Mutational analysis of a minibinder against an Oscillospiraceae cob(I)alamin adenosyltransferase

The target was the cob(I)alamin adenosyltransferase (cobinamide ATP-dependent adenosyltransferase) from Oscillospiraceae.

Target sequence: MEKAKVHIYCGDGKGKTTAAIGLSVRSCGRGWPVVLSQFLKGSTSGELNVLRTLPDYHYIPAPTTTCKFIFQMTEQEKADYGRQVRRHFADTVEAVEKYHAKLLVLDEVLDAVAMGMLSDEELADFLRNRPADLEVVMTGRAPTPCTDPLADYITRMQKVRHPFDKGLNARQGVEF

Starting binder sequence: SAEALAARILEEQYPAVVLQAGQFDFSDPEVQKNLEELVRDMMAKNPELARRYAGNFAGLRDFVRRYLESRAASR

This is the structural model for those sequences.
């Protein structure tokens, strides 16, 4: 049996999280234990209301978010934020083991690395040492240097047109 | 345009802010206070932006809020 694969959904276009969630539903429909872990998220989107009802689907909520942008934080506040993100990742790894996950979705994890809140090398080490039957999907704006060479699929979602350019704000049911 | 300049400044000078956008509830008064500090920092560091939005702080603040919300929603 071939080792399970690593996917990166990246780019500045709409659809990265939606595609990762869609794959997770497909896997769940085949009876796979699924872990969904979200990073850099402060609000609940509508799909979580459905996902929480699925058998063997395990959502790991992001910790309580700060109200500050990083440039406003003291060095202590940045360190505390980083510890929260690294604890969240550790909890995610524990959930993979506890539930014997066959699919792990790390939503926005690449951006947590880009912000310096999670180590690129530690994330890459997790991927290298993961269970042979664990499929992994990571999302964010760009691959990281250490995870890029480990990805079997890289899909870039590029914005071609977006209604924000014509004044439309985010809409419940579509964007969240 | 002035909005295009503001968006470019956010992406080039404040990339971590753009990445953080999904964490925030922009209806929260504390988040609004921090957003205004961001806008003041942008104007202080970018004289052309400050000139284009002279007398229109609220216009720039509203654009920055909407831009960040749009980037968070484009996942």
């Amino acid at each position: 049996m071939e080792k399970a694969k690593v996917h990166i959904y990246c780019g500045d276009g709409k659809g990265k999280t939606t595609a990762a969630i869609g794959l997770s539903v497909r896997s769940c429909g085949r009876g796979w234990p699924v872990v969904l872990s979200q990073f850099l998220k402060g609000s609940t989107s509508g799909e979580l209301n459905v996902l929480r009802t699925l058998p063997d689907y395990h959502y790991i909520p992001a910790p309580t978010t700060t109200c500050k942008f990083i440039f406003q934080m003291t060095e202590q506040e940045k360190a505390d934020y980083g510890r929260q993100v690294r604890r969240h990742f550790a909890d995610t790894v524990e959930a993979v083991e506890k539930y014997h996950a066959k699919l792990l979705v790390l939503d926005e994890v690449l951006d947590a690395v880009a912000m310096g809140m999670l180590s690129d090398e530690e994330l890459a080490d997790f991927l290298r040492n993961r269970p042979a039957d664990l499929e992994v999907v990571m999302t964010g704006r760009a691959p990281t240097p250490c995870t890029d060479p480990l990805a079997d699929y890289i899909t870039r979602m590029q914005k071609v047109r977006h209604p924000f350019d014509k004044g439309l704000n985010a809409r419940q049911g579509v964007e969240f | 345009s002035a909005e295009a300049l503001a968006a470019r400044i956010l992406e080039e000078q404040y990339p971590a802010v753009v990445l953080q956008a999904g964490q925030f509830d922009f209806s929260d008064p504390e988040v609004q206070k921090n957003l205004e500090e961001l806008v003041r920092d942008m104007m202080a560091k970018n004289p052309e932006l400050a000139r284009r939005y002279a007398g229109n702080f609220a216009g720039l603040r509203d654009f920055v809020r909407r831009y960040l919300e749009s980037r968070a929603a484009s996942r």

All structures and effects on binding described here were computed, not measured.

1. V17→T. In the starting design, the first parent, V17 of binder helix 2 lay against target F69 and F71. Predicted affinity was essentially unchanged, and the parent was kept. The more polar threonine still touched F69 but no longer F71, suggesting that valine's contact with that ring contributed little.

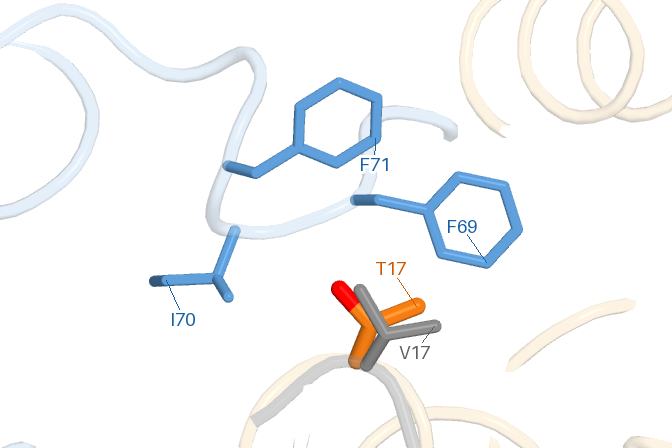
V17→T beside target F69, I70 and F71, with the old side chain in gray, the new one in orange and target residues in blue. Throughout, dashed lines are the polar contacts of just the one model drawn; the description keeps to bonds found in a majority of the models.

2. G22→P + R71→E. Binder G22, in helix 2, made a backbone hydrogen bond with target G42, while binder R71, in helix 5, sat near the like-charged target R141. This variant had higher predicted affinity and became the parent. Proline, which lacks a backbone NH, gave up the hydrogen bond and rested against target K41, and the glutamate formed salt bridges with target R141 and K159. Charge complementarity or a stiffer backbone could have helped, but neither mutation was tested alone.

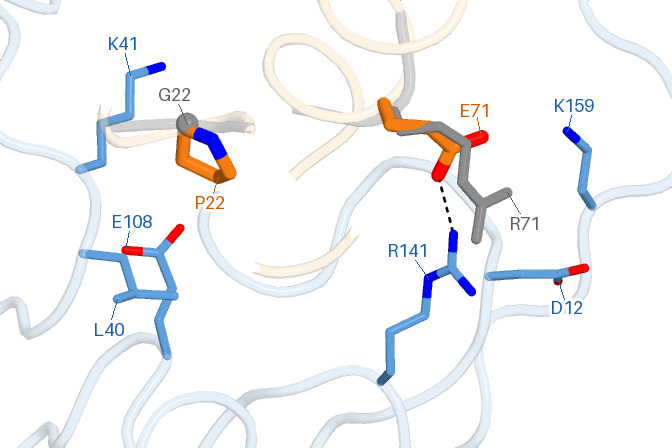
G22→P + R71→E with target D12, L40, K41, E108, R141 and K159.

3. V17→E. The parent's valine contacted the target's F69 and F71 rings. Predicted affinity rose, and the mutation was carried forward. Glutamate preserved both contacts and added a hydrogen bond to the F71 backbone. Its length probably let it lie along the rings while placing a polar tip at the main chain, which the shorter threonine had not done.

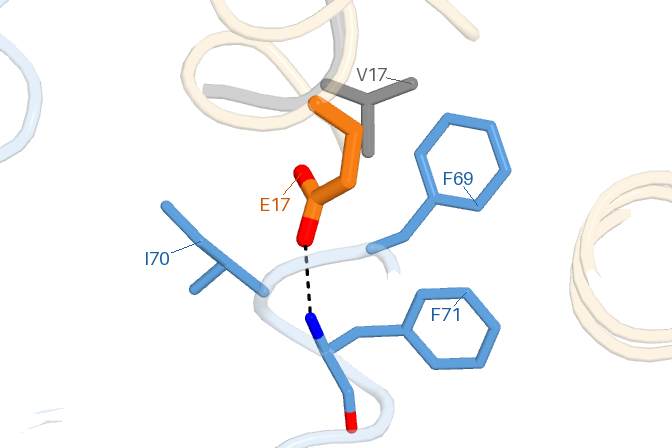
V17→E with target F69, I70 and F71.

4. S70→M. Binder S70, in helix 5, touched target F164. The variant matched the parent in predicted affinity and was not adopted. Methionine extended the contact to target N169 and A170, but the extra surface apparently offered no net benefit.

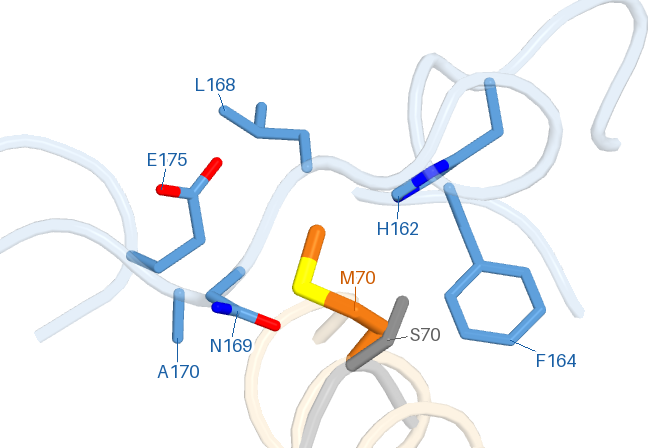
S70→M with target H162, F164, N169 and A170.

5. A16→K + L38→T. Binder A16, in helix 2, only grazed target I70 and M115, whereas L38, in helix 3, sat against target F69 and F71. Predicted affinity was much lower, so the parent stood. Lysine made fuller contact with I70 and M115, but threonine reached only F71. Replacing a leucine between the rings with a small polar residue was the likelier cause, although the mutations were not separated.

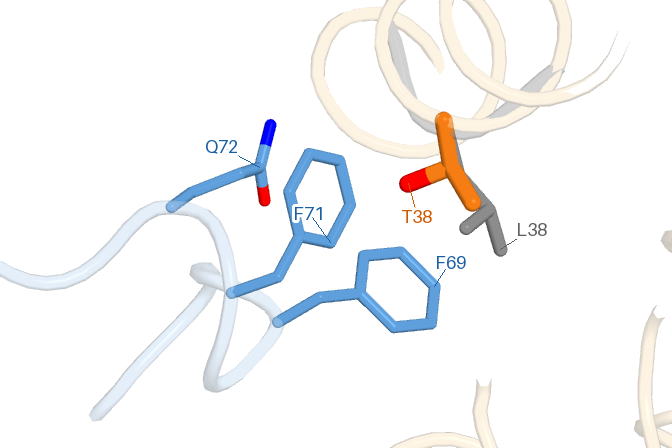
L38→T with target F69, F71 and Q72.

6. Q23→F. In binder helix 2, Q23 lay against target L40 and hydrogen-bonded to target T65 and Y81. The substitution lowered predicted affinity and was discarded. Phenylalanine contacted L40, T65, T66 and Y81 but could not form those hydrogen bonds, which suggested that this site valued polar pairing over bulk. Farther away, binder S74 lost its packing on target K14 and its hydrogen bond to target H162.

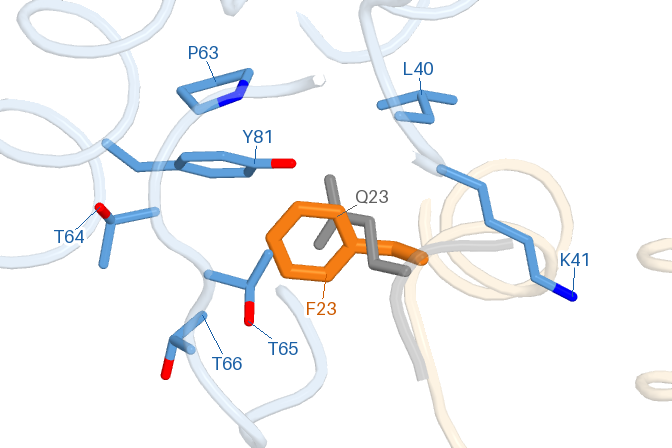
Q23→F with target L40, T65, T66 and Y81.

7. F26→L. Binder loop residue F26 made only marginal contact with target F69. No appreciable change in predicted affinity followed, and the parent was retained. Leucine made no persistent contact with the target, consistent with a peripheral position.

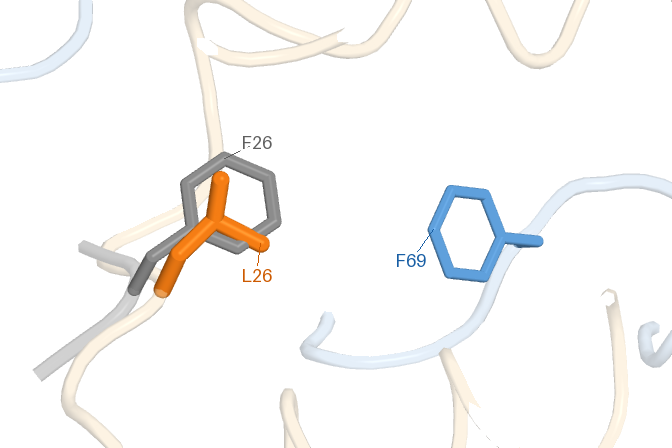
F26→L near target F69.

8. S70→D. The parent's serine rested on target F164. Predicted affinity stayed about level, and the mutation was not kept. Aspartate maintained that contact and gained a salt bridge with target K159 and a hydrogen bond to target H162, while binder S74 lost the same contacts as in variant 6. The gains may have been offset by those losses or by the cost of stripping water from a charged group.

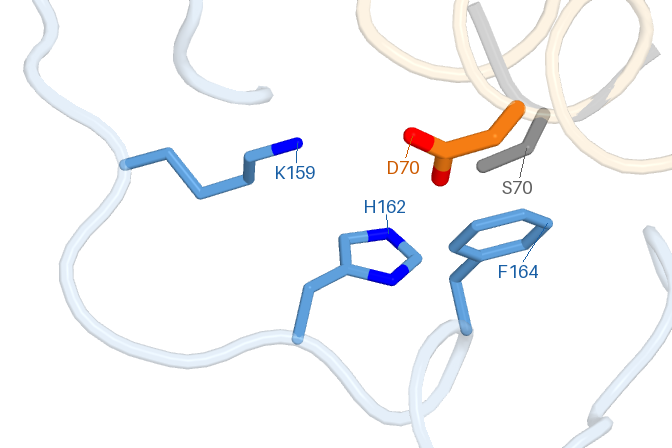
S70→D with target K159, H162 and F164.

9. L19→R + Q20→M + L35→M + E37→Y. In binder helix 2, L19 contacted target D111, M115 and R141, and Q20 hydrogen-bonded to the backbone of target K68 and I70 while touching F69, I70 and M115. In binder helix 3, L35 skimmed target F69, and E37 hydrogen-bonded to target Q72. Predicted affinity fell sharply, and the variant was dropped. The arginine paired with D111 but also approached the positive R141. Binder M20 packed against the target without glutamine's hydrogen bonds, Y37 lost the bond to Q72, and M35 remained marginal. The lost hydrogen bonds and added repulsion were plausible causes, but could not be ranked.

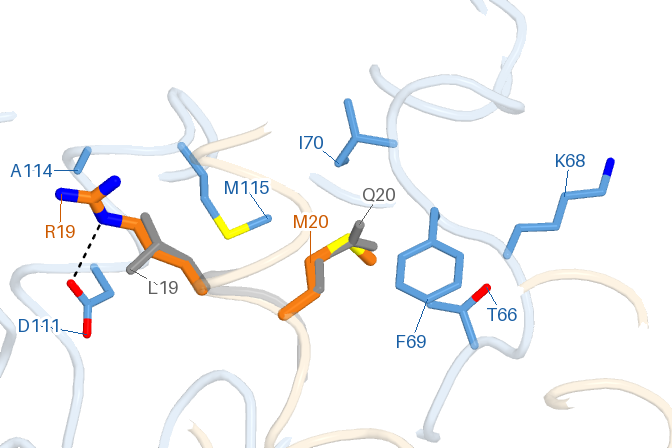
Q20→M + L19→R with target K68, F69, I70, D111, A114 and M115.

10. F24→W + L38→G. Binder loop residue F24 covered target C67, K68 and F69, and binder L38 met target F69 and F71. The result was a far lower predicted affinity, leaving the parent in place. Tryptophan retained the same partners, but glycine scarcely touched the rings and the binder shifted on the target. Binder E11 lost its salt bridge with target R141, and the hydrogen bond from binder E17 moved from target F71 to I70. As in variant 5, removal of the leucine was suspect, though the larger ring at position 24 may also have contributed.

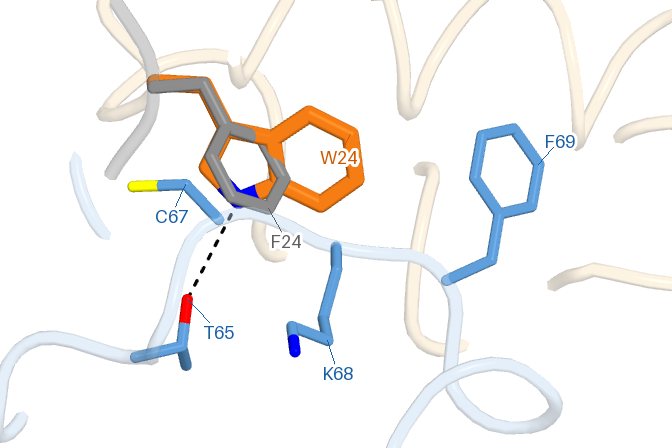
F24→W with target T65, C67, K68 and F69, the old binder superposed on the new pose.

11. E11→L + F24→D + N34→E + D41→F. Binder E11, in helix 1, formed a salt bridge with target R141, and F24 lay on target residues 67–69. In binder helix 3, N34 touched target F69 and hydrogen-bonded to target Q72 and the C67 backbone, while D41 touched target F71. Predicted affinity was far below the parent's, and none of the mutations was kept. Binder L11 lost steady contact with the target, D24 left the C67–F69 patch, and E34 bonded to Q72 but no longer to C67. Binder F41 still touched F71. The decline probably reflected some combination of these losses.

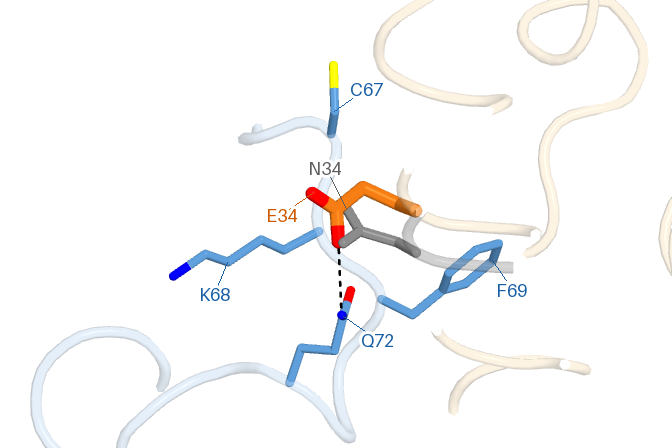
N34→E with target C67, K68, F69 and Q72.

12. A16→R + D41→Q + E71→R + R75→V. Binder A16 was in slight contact with target I70 and M115, D41 touched target F71, and E71 paired with target R141. The binder's terminal R75 hydrogen-bonded to target T17 through its backbone, contacted target E108 and formed a salt bridge with target D111. Predicted affinity was higher, and this variant became the parent. Binder R16 packed against I70 and M115, as lysine had, making position 16 a less likely culprit in variant 5. Binder Q41 stayed on F71, which binder Y14 now also touched. The valine nestled against T17 and made backbone hydrogen bonds with both target K16 and T17. These gains may have outweighed the lost salt bridges and the return of binder R71 beside the positive R141 and K159, but no mutation could be credited individually.

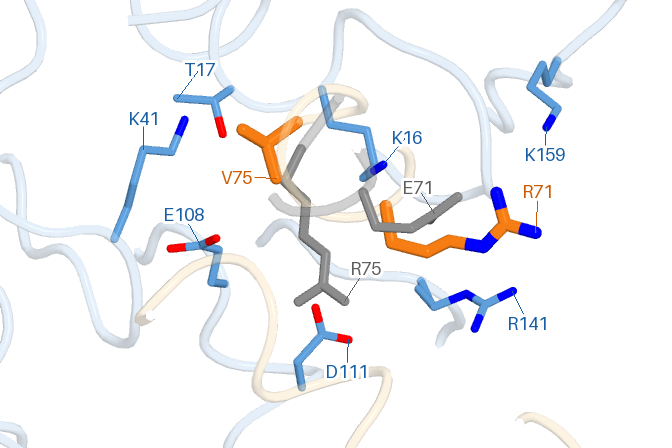
R75→V + E71→R with target K16, T17, E108, D111, R141 and K159.

13. E30→I + A73→L. Binder E30, in helix 3, touched target C67, and A73, in helix 5, sat against target F164 and E175. Predicted affinity dropped steeply, and the variant was set aside. The complex could not be modelled reliably, so no new contacts could explain the result. Crowding by leucine in a space that suited alanine was only one possibility.

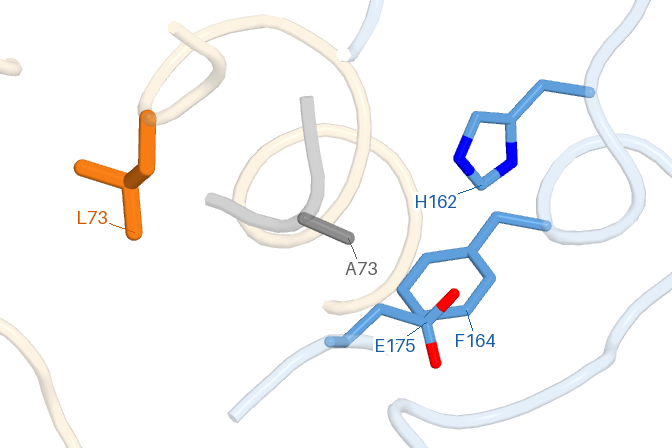
A73→L with target H162, F164 and E175, the variant superposed on the earlier design's pose.

14. S70→A. Binder S70 still lay against target F164. The mutation made little difference to predicted affinity and was not retained. Alanine kept the contact. Together with the methionine and aspartate results, this suggested that the position was tolerant of both size and charge.

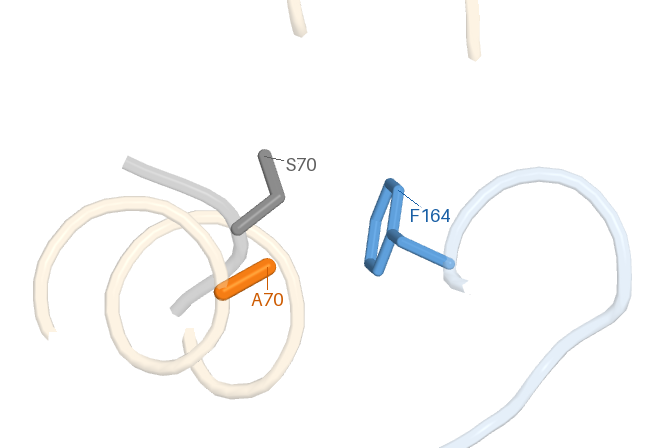
S70→A beside target F164.

15. E11→Y + F24→N + D28→L + L68→F. Binder E11 paired with target R141, F24 covered target residues 67–69, loop residue D28 brushed target C67, and L68 of helix 5 touched target F69. This combination gave a much lower predicted affinity and was rejected. Tyrosine lay against R141 without a salt bridge, asparagine made only slight contact with C67 and F69, and binder L28 had no stable partner. Binder F68 remained on F69. The variant shared with variant 11 the loss of both the acid at position 11 and the ring at position 24, implicating one or both.

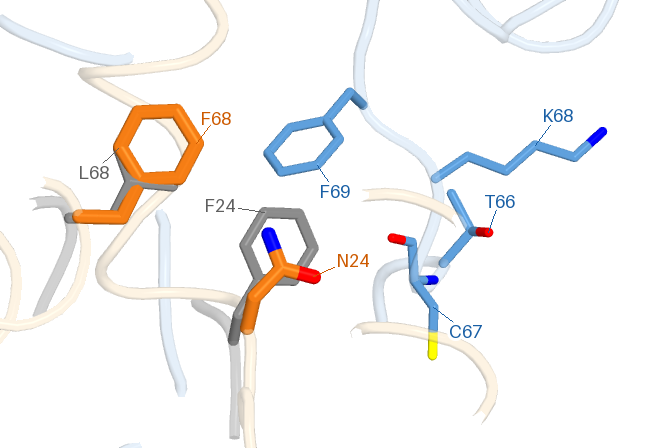
F24→N + L68→F with target T66, C67, K68 and F69.

The best design was variant 12, which had a confidently modelled interface and a much higher predicted affinity than the start. It carried A16→R, V17→E, G22→P, D41→Q and R75→V, with position 71 back to its original arginine.

Final binder sequence: SAEALAARILEEQYPREVLQAPQFDFSDPEVQKNLEELVRQMMAKNPELARRYAGNFAGLRDFVRRYLESRAASV

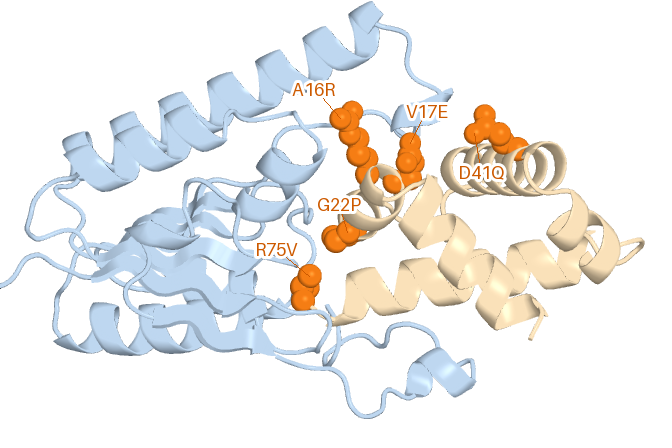
The final complex, with the target in pale blue, the binder in pale orange and side chains that differ from the start as orange spheres.

Overall, the predictions favored a binder that gripped target residues 67–72 with both nonpolar packing and hydrogen bonds. The clearest preferences, from single mutations, were for glutamate at binder position 17, reaching the target F71 backbone, and glutamine at 23, bonding to target T65 and Y81. Combined mutations pointed less directly to binder F24 and L38 around the target's F69 and F71 rings, Q20 and N34 bonding to the adjacent backbone, E37 at target Q72, L19 at target M115, and E11 opposite target R141. Binder R16, P22, Q41 and V75 were favored only in combination, and no consistent charge preference emerged at position 71. Position 70 tolerated varied side chains, and position 26 did not need its ring. The predictions argued against shrinking L38, making position 24 small and polar, combining E30→I with A73→L, or trading the hydrogen bonds of Q20 and Q23 for nonpolar bulk.